# Mutating an antibody Fv against a TfoX C-terminal domain-containing protein

Target, a TfoX C-terminal domain-containing protein from unclassified Betaproteobacteria: MGCPACGLEHGLPEADIPLADVPNLGKVSAGWLQQVGLRTFADLQAMGSVRAWLLIEALGIKPSLNLLYAMEGALHGSHWLEVKRQRKTELLTQLEASREQGLI

Starting Fv, numbered sequentially along its heavy (H:) and light (L:) chains: VH: QVQLQESGPGLVKPSQTLSLSCTVSGGSITGGLNFWSWIRQYPGKGLEWIGYILNEGATNYNPSLKSRITISQHTSENQFSLKLNSVTVADTAVYYCARKRVARRLTHAFDIWGQGTMVTVSS VL: QSVLTQPPSASGSPGQSVTISCTGTSSTIGDHDYVSWYQHHPGKAPKLIISEVSFRPSGVPDRFSGSKSGNTASLTVSGLQAEDEAEYYCSSLLPLGRRVFGGGTKLTVL

All structures and binding outcomes here are computed predictions, with no experimental measurements behind them.

## The heavy-chain loops

Trial 1. In CDR-H1, H:Leu33 rests against target Arg51, Leu54, Leu55 and Ile104, sharing a backbone hydrogen bond with the last. What does H:L33R do?

Prediction: The mutation is predicted to weaken binding greatly, and no reliable bound structure emerges. Arginine probably suits neither the nonpolar leucines nor the positive charge of Arg51.

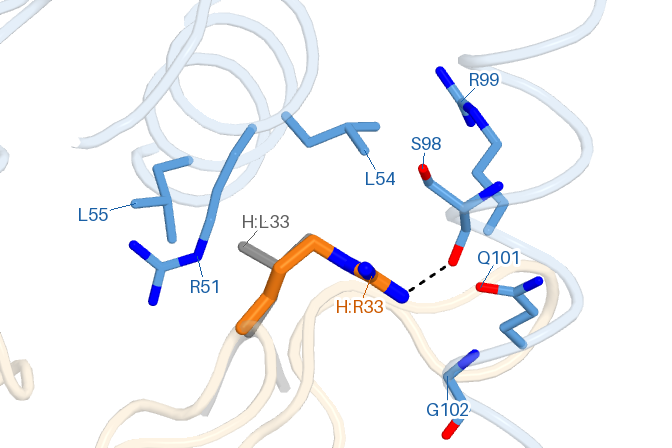
H:L33R near target Arg51, Leu54 and Leu55, with the old side chain gray, the new one orange and target residues blue. Throughout, dashed lines are the polar contacts of just the one model drawn; some don't hold up in repeat predictions, and the text doesn't count them.

Trial 2. H:Leu54 in CDR-H2 touches target Val36. Does H:L54I make a difference?

Prediction: Predicted binding is essentially unchanged, and leucine stays. Isoleucine also meets Val36, suggesting that either nonpolar shape fits.

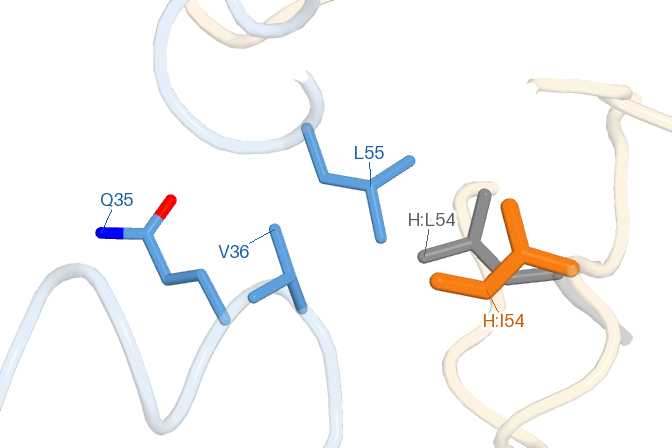
H:L54I with target Gln35, Val36 and Leu55.

Trial 3. H:Val102 in CDR-H3 lies against target Ala58. What follows from H:V102A?

Prediction: Predicted binding is sharply reduced. The complex cannot be modelled confidently, but removing two methyl groups may leave a gap against the target helix.

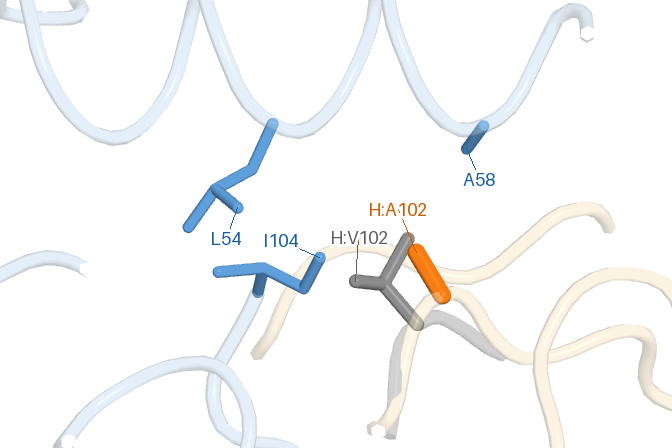
H:V102A with target Leu54, Ala58 and Ile104.

Trial 4. H:Glu56 in CDR-H2 contacts target Met47 and forms a salt bridge with Arg51. How does H:E56T fare?

Prediction: It is predicted to strengthen binding greatly, and it enters the parent sequence, the best design so far, on which subsequent trials build. Threonine hydrogen-bonds to the backbone of target Val36 and sits against Gly37, while H:Val102 leaves target Ala58. A short polar side chain seems to suit this helix end better than a long charged one.

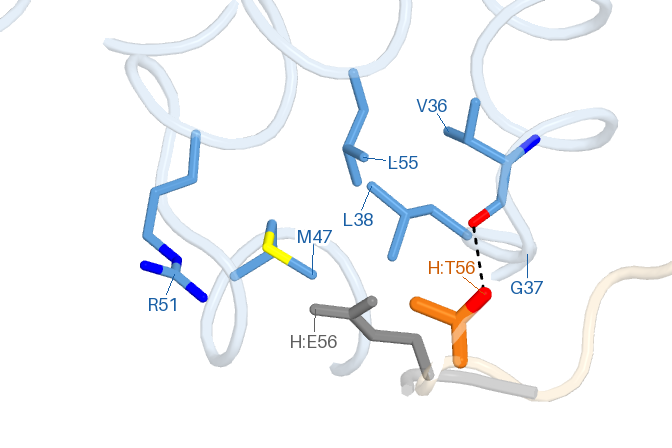
H:E56T with target Val36, Gly37, Met47 and Arg51.

Trial 5. H:Thr107 in CDR-H3 makes no lasting target contact. What happens with H:T107S?

Prediction: Predicted binding is about the same, so threonine remains. Serine makes no lasting contact either. H:Arg101 and H:Ala103 reach target Gly102 while H:Arg104 loses its packing against target Glu100, shifts that may offset each other.

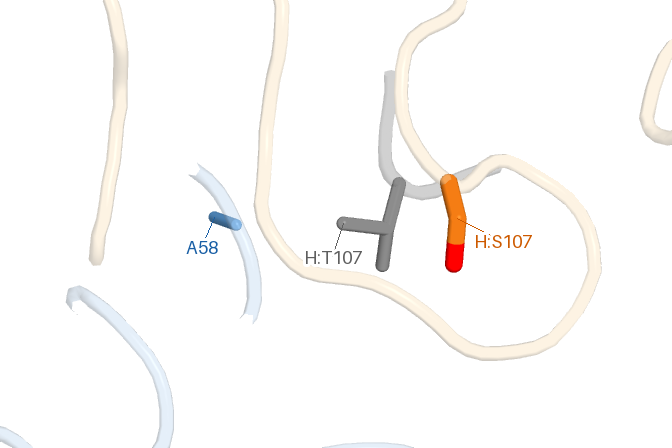
H:T107S with target Ala58.

Trial 6. H:Gly32 in CDR-H1 only grazes target Arg51 and Leu103. What is the effect of H:G32V?

Prediction: Valine is predicted to impair binding severely. It contacts target Met47 and Arg51, but H:Leu33 loses its packing against Arg51, as does H:Arg104 against target Arg99. The added bulk may displace better contacts, or the loop may need glycine's flexibility.

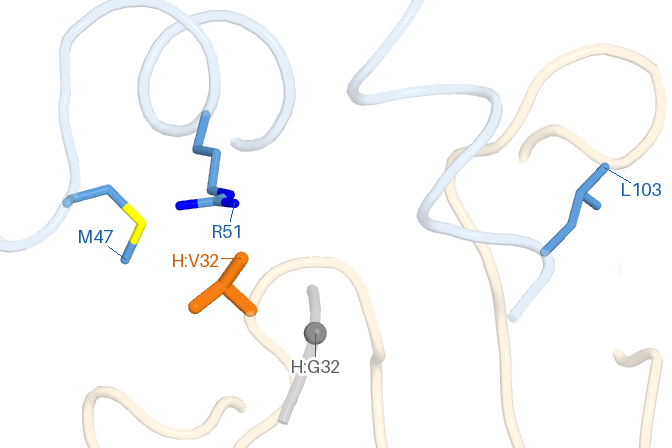
H:G32V with target Met47, Arg51 and Leu103.

Trial 7. H:Thr56 hydrogen-bonds to the backbone of target Val36 and touches Gly37. What comes of H:T56P?

Prediction: Predicted binding is greatly reduced, with no dependable placement of the Fv. Proline cannot donate a hydrogen bond and may also distort the loop.

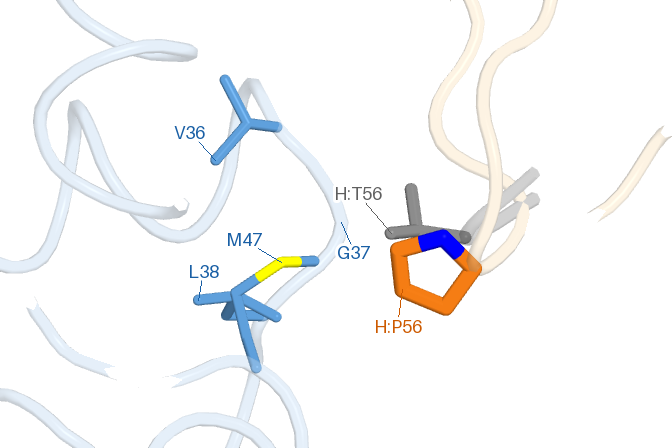
H:T56P with target Val36, Gly37, Leu38 and Met47.

Trial 8. H:Phe35 in CDR-H1 lies across target Leu55 and Ala58. How does H:F35I compare?

Prediction: This mutation is predicted to weaken binding substantially. Isoleucine keeps only the Ala58 contact, and the hydrogen bond from H:His108 moves from the backbone of target Ala58 to that of Glu57. The shorter side chain probably cannot span the surface that the ring covers.

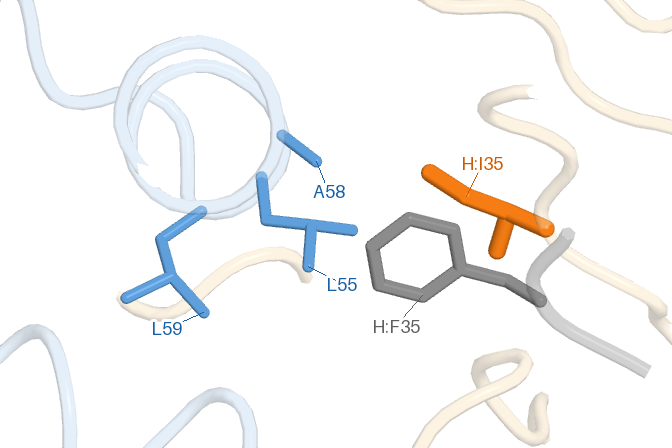
H:F35I with target Leu55, Ala58 and Leu59.

Trial 9. H:Lys100 in CDR-H3 just brushes target Ala58. What does H:K100L change?

Prediction: Predicted binding is much reduced. Leucine finds no steady partner, and H:Phe35 loses target Leu55, although H:Val102 regains Ala58. Lysine may help organize this patch, though its faint contact hardly explains so large an effect.

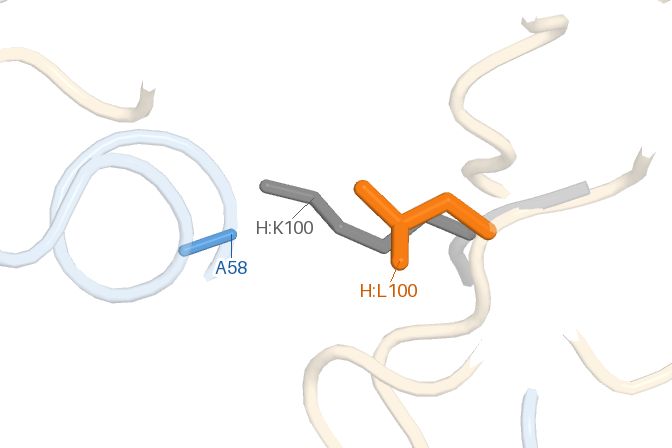
H:K100L with target Ala58.

## Behind the contact surface

Trial 10. L:His32 in CDR-L1 has no persistent contact with the target. What does L:H32N do?

Prediction: Predicted binding is improved, and the mutation joins the parent sequence. Asparagine also stays off the target, but L:Asp33 gains a salt bridge with target Lys62, H:Phe35 reaches target Leu59, and H:Lys100 hydrogen-bonds to the backbone of target Ala58. H:His108 loses its bond to that backbone, and H:Leu33 loses target Leu54. The benefit appears indirect, perhaps through a shift in loop position.

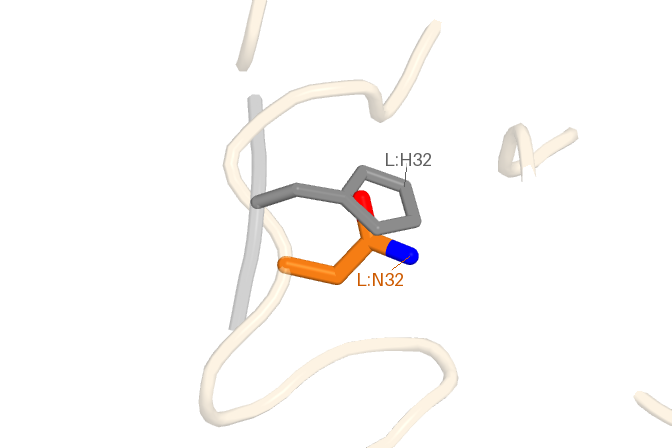
L:H32N, with no target residue close enough to draw.

Trial 11. H:Phe110, at the base of CDR-H3, likewise lacks a steady target contact. How does H:F110L fare?

Prediction: It is predicted to improve binding and is carried into the parent sequence. Leucine makes no steady contact itself, but H:Lys100 now packs against target Ala58 and H:Arg101 against target Gly102. A smaller residue at its base may let the loop settle closer.

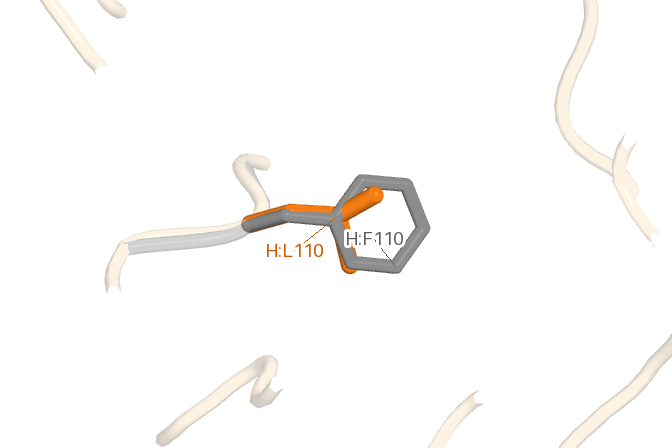
H:F110L, with no target residue within drawing range.

## Around target Leu59 and Val36

Trial 12. L:Leu93 in CDR-L3 rests on target Gly60. What is the result of L:L93Y?

Prediction: Tyrosine is predicted to impair binding greatly. It hydrogen-bonds to the backbone of target Ala58 and touches Leu59 and Gly60. However, H:Phe35, H:Lys100 and H:Leu106 lose their packing against target Leu59, Ala58 and Leu103, respectively. The ring probably competes for space that the heavy chain uses.

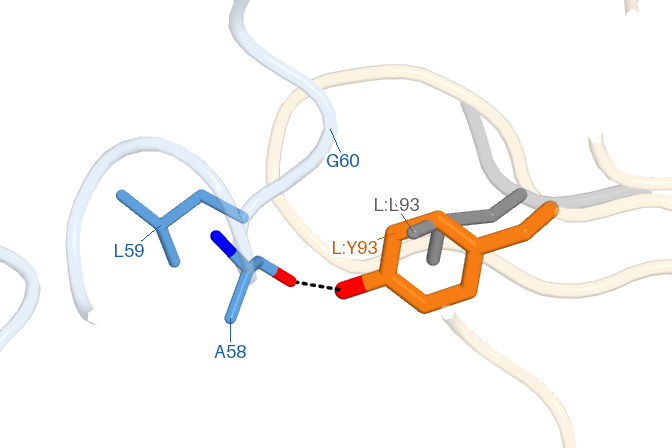
L:L93Y with target Ala58, Leu59 and Gly60.

Trial 13. H:Phe35 now covers target Leu55, Ala58 and Leu59. What happens with H:F35P?

Prediction: Predicted binding is severely reduced, and the bound arrangement is uncertain. Like isoleucine, proline probably lacks the ring's reach, and it may strain the backbone too.

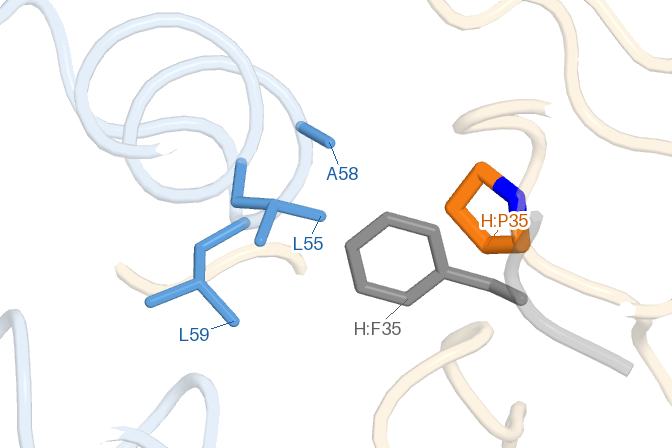
H:F35P with target Leu55, Ala58 and Leu59.

Trial 14. H:Ala58 in CDR-H2 touches target Val36. How does H:A58L compare?

Prediction: The mutation is predicted to weaken binding. Leucine spreads over target Gln35, Val36 and Gly37, but H:Leu106 loses target Leu103 and L:Leu96 loses target Ile61. Extra bulk at this edge may tilt the Fv away from other contacts.

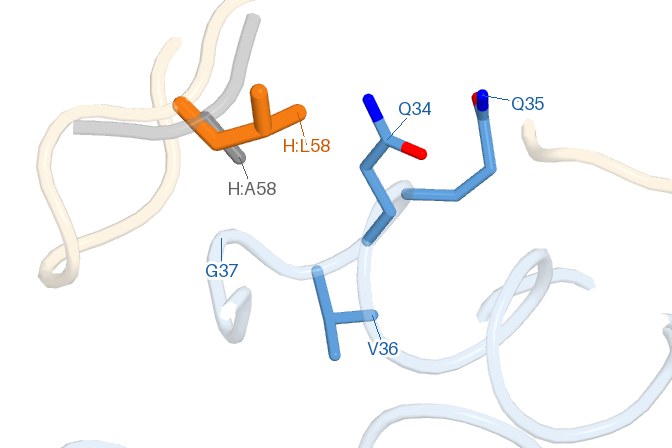
H:A58L with target Gln35, Val36 and Gly37.

Trial 15. L:Leu94 in CDR-L3 lightly touches target Leu59 and Gly60. What follows from L:L94N?

Prediction: Predicted binding is sharply reduced. Asparagine has no lasting target contact, H:Lys100 loses its packing against target Ala58, and H:Arg101 and H:Ala103 lose theirs against target Gly102. Leucine may provide nonpolar support that helps position CDR-H3.

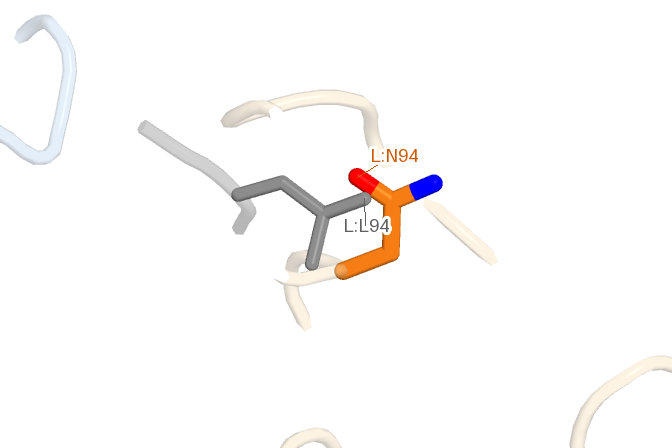
L:L94N, with no target residue near enough to show.

## The whole interface

The best design combines H:E56T + L:H32N + H:F110L. Its interface is modelled with confidence, and its predicted binding is greatly improved over the starting Fv.

Final sequence: VH: QVQLQESGPGLVKPSQTLSLSCTVSGGSITGGLNFWSWIRQYPGKGLEWIGYILNTGATNYNPSLKSRITISQHTSENQFSLKLNSVTVADTAVYYCARKRVARRLTHALDIWGQGTMVTVSS VL: QSVLTQPPSASGSPGQSVTISCTGTSSTIGDNDYVSWYQHHPGKAPKLIISEVSFRPSGVPDRFSGSKSGNTASLTVSGLQAEDEAEYYCSSLLPLGRRVFGGGTKLTVL

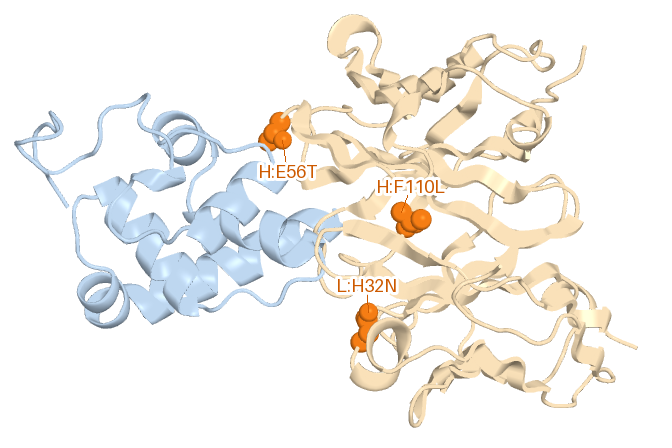
The final complex, with the target pale blue, the binder pale orange and the side chains from H:E56T + L:H32N + H:F110L as orange spheres.

The predictions favor nonpolar cover over the target helix from Arg51 to Leu59, supplied by H:Leu33, the aromatic ring of H:Phe35 and H:Val102. They also favor hydrogen bonds to the target backbone near helix ends: the short, polar H:Thr56 bonds to Val36, H:Lys100 to Ala58, H:His108 to Glu57, and the backbones of L:Leu96 and L:Gly97 to Leu59. CDR-H3 also engages target Arg99 to Leu103, where H:Arg104 pairs with Glu100.

Around these contacts, the predictions favor small residues at H:Gly32 and H:Ala58, leucine or isoleucine at H:54, and leucines at L:93 and L:94. L:Asn32 and H:Leu110 appear to help indirectly. The predictions argue against positive charge at H:33, proline at H:35 or H:56, smaller side chains at H:35 or H:102, leucine at H:100, and added bulk that gains local contacts at the expense of others.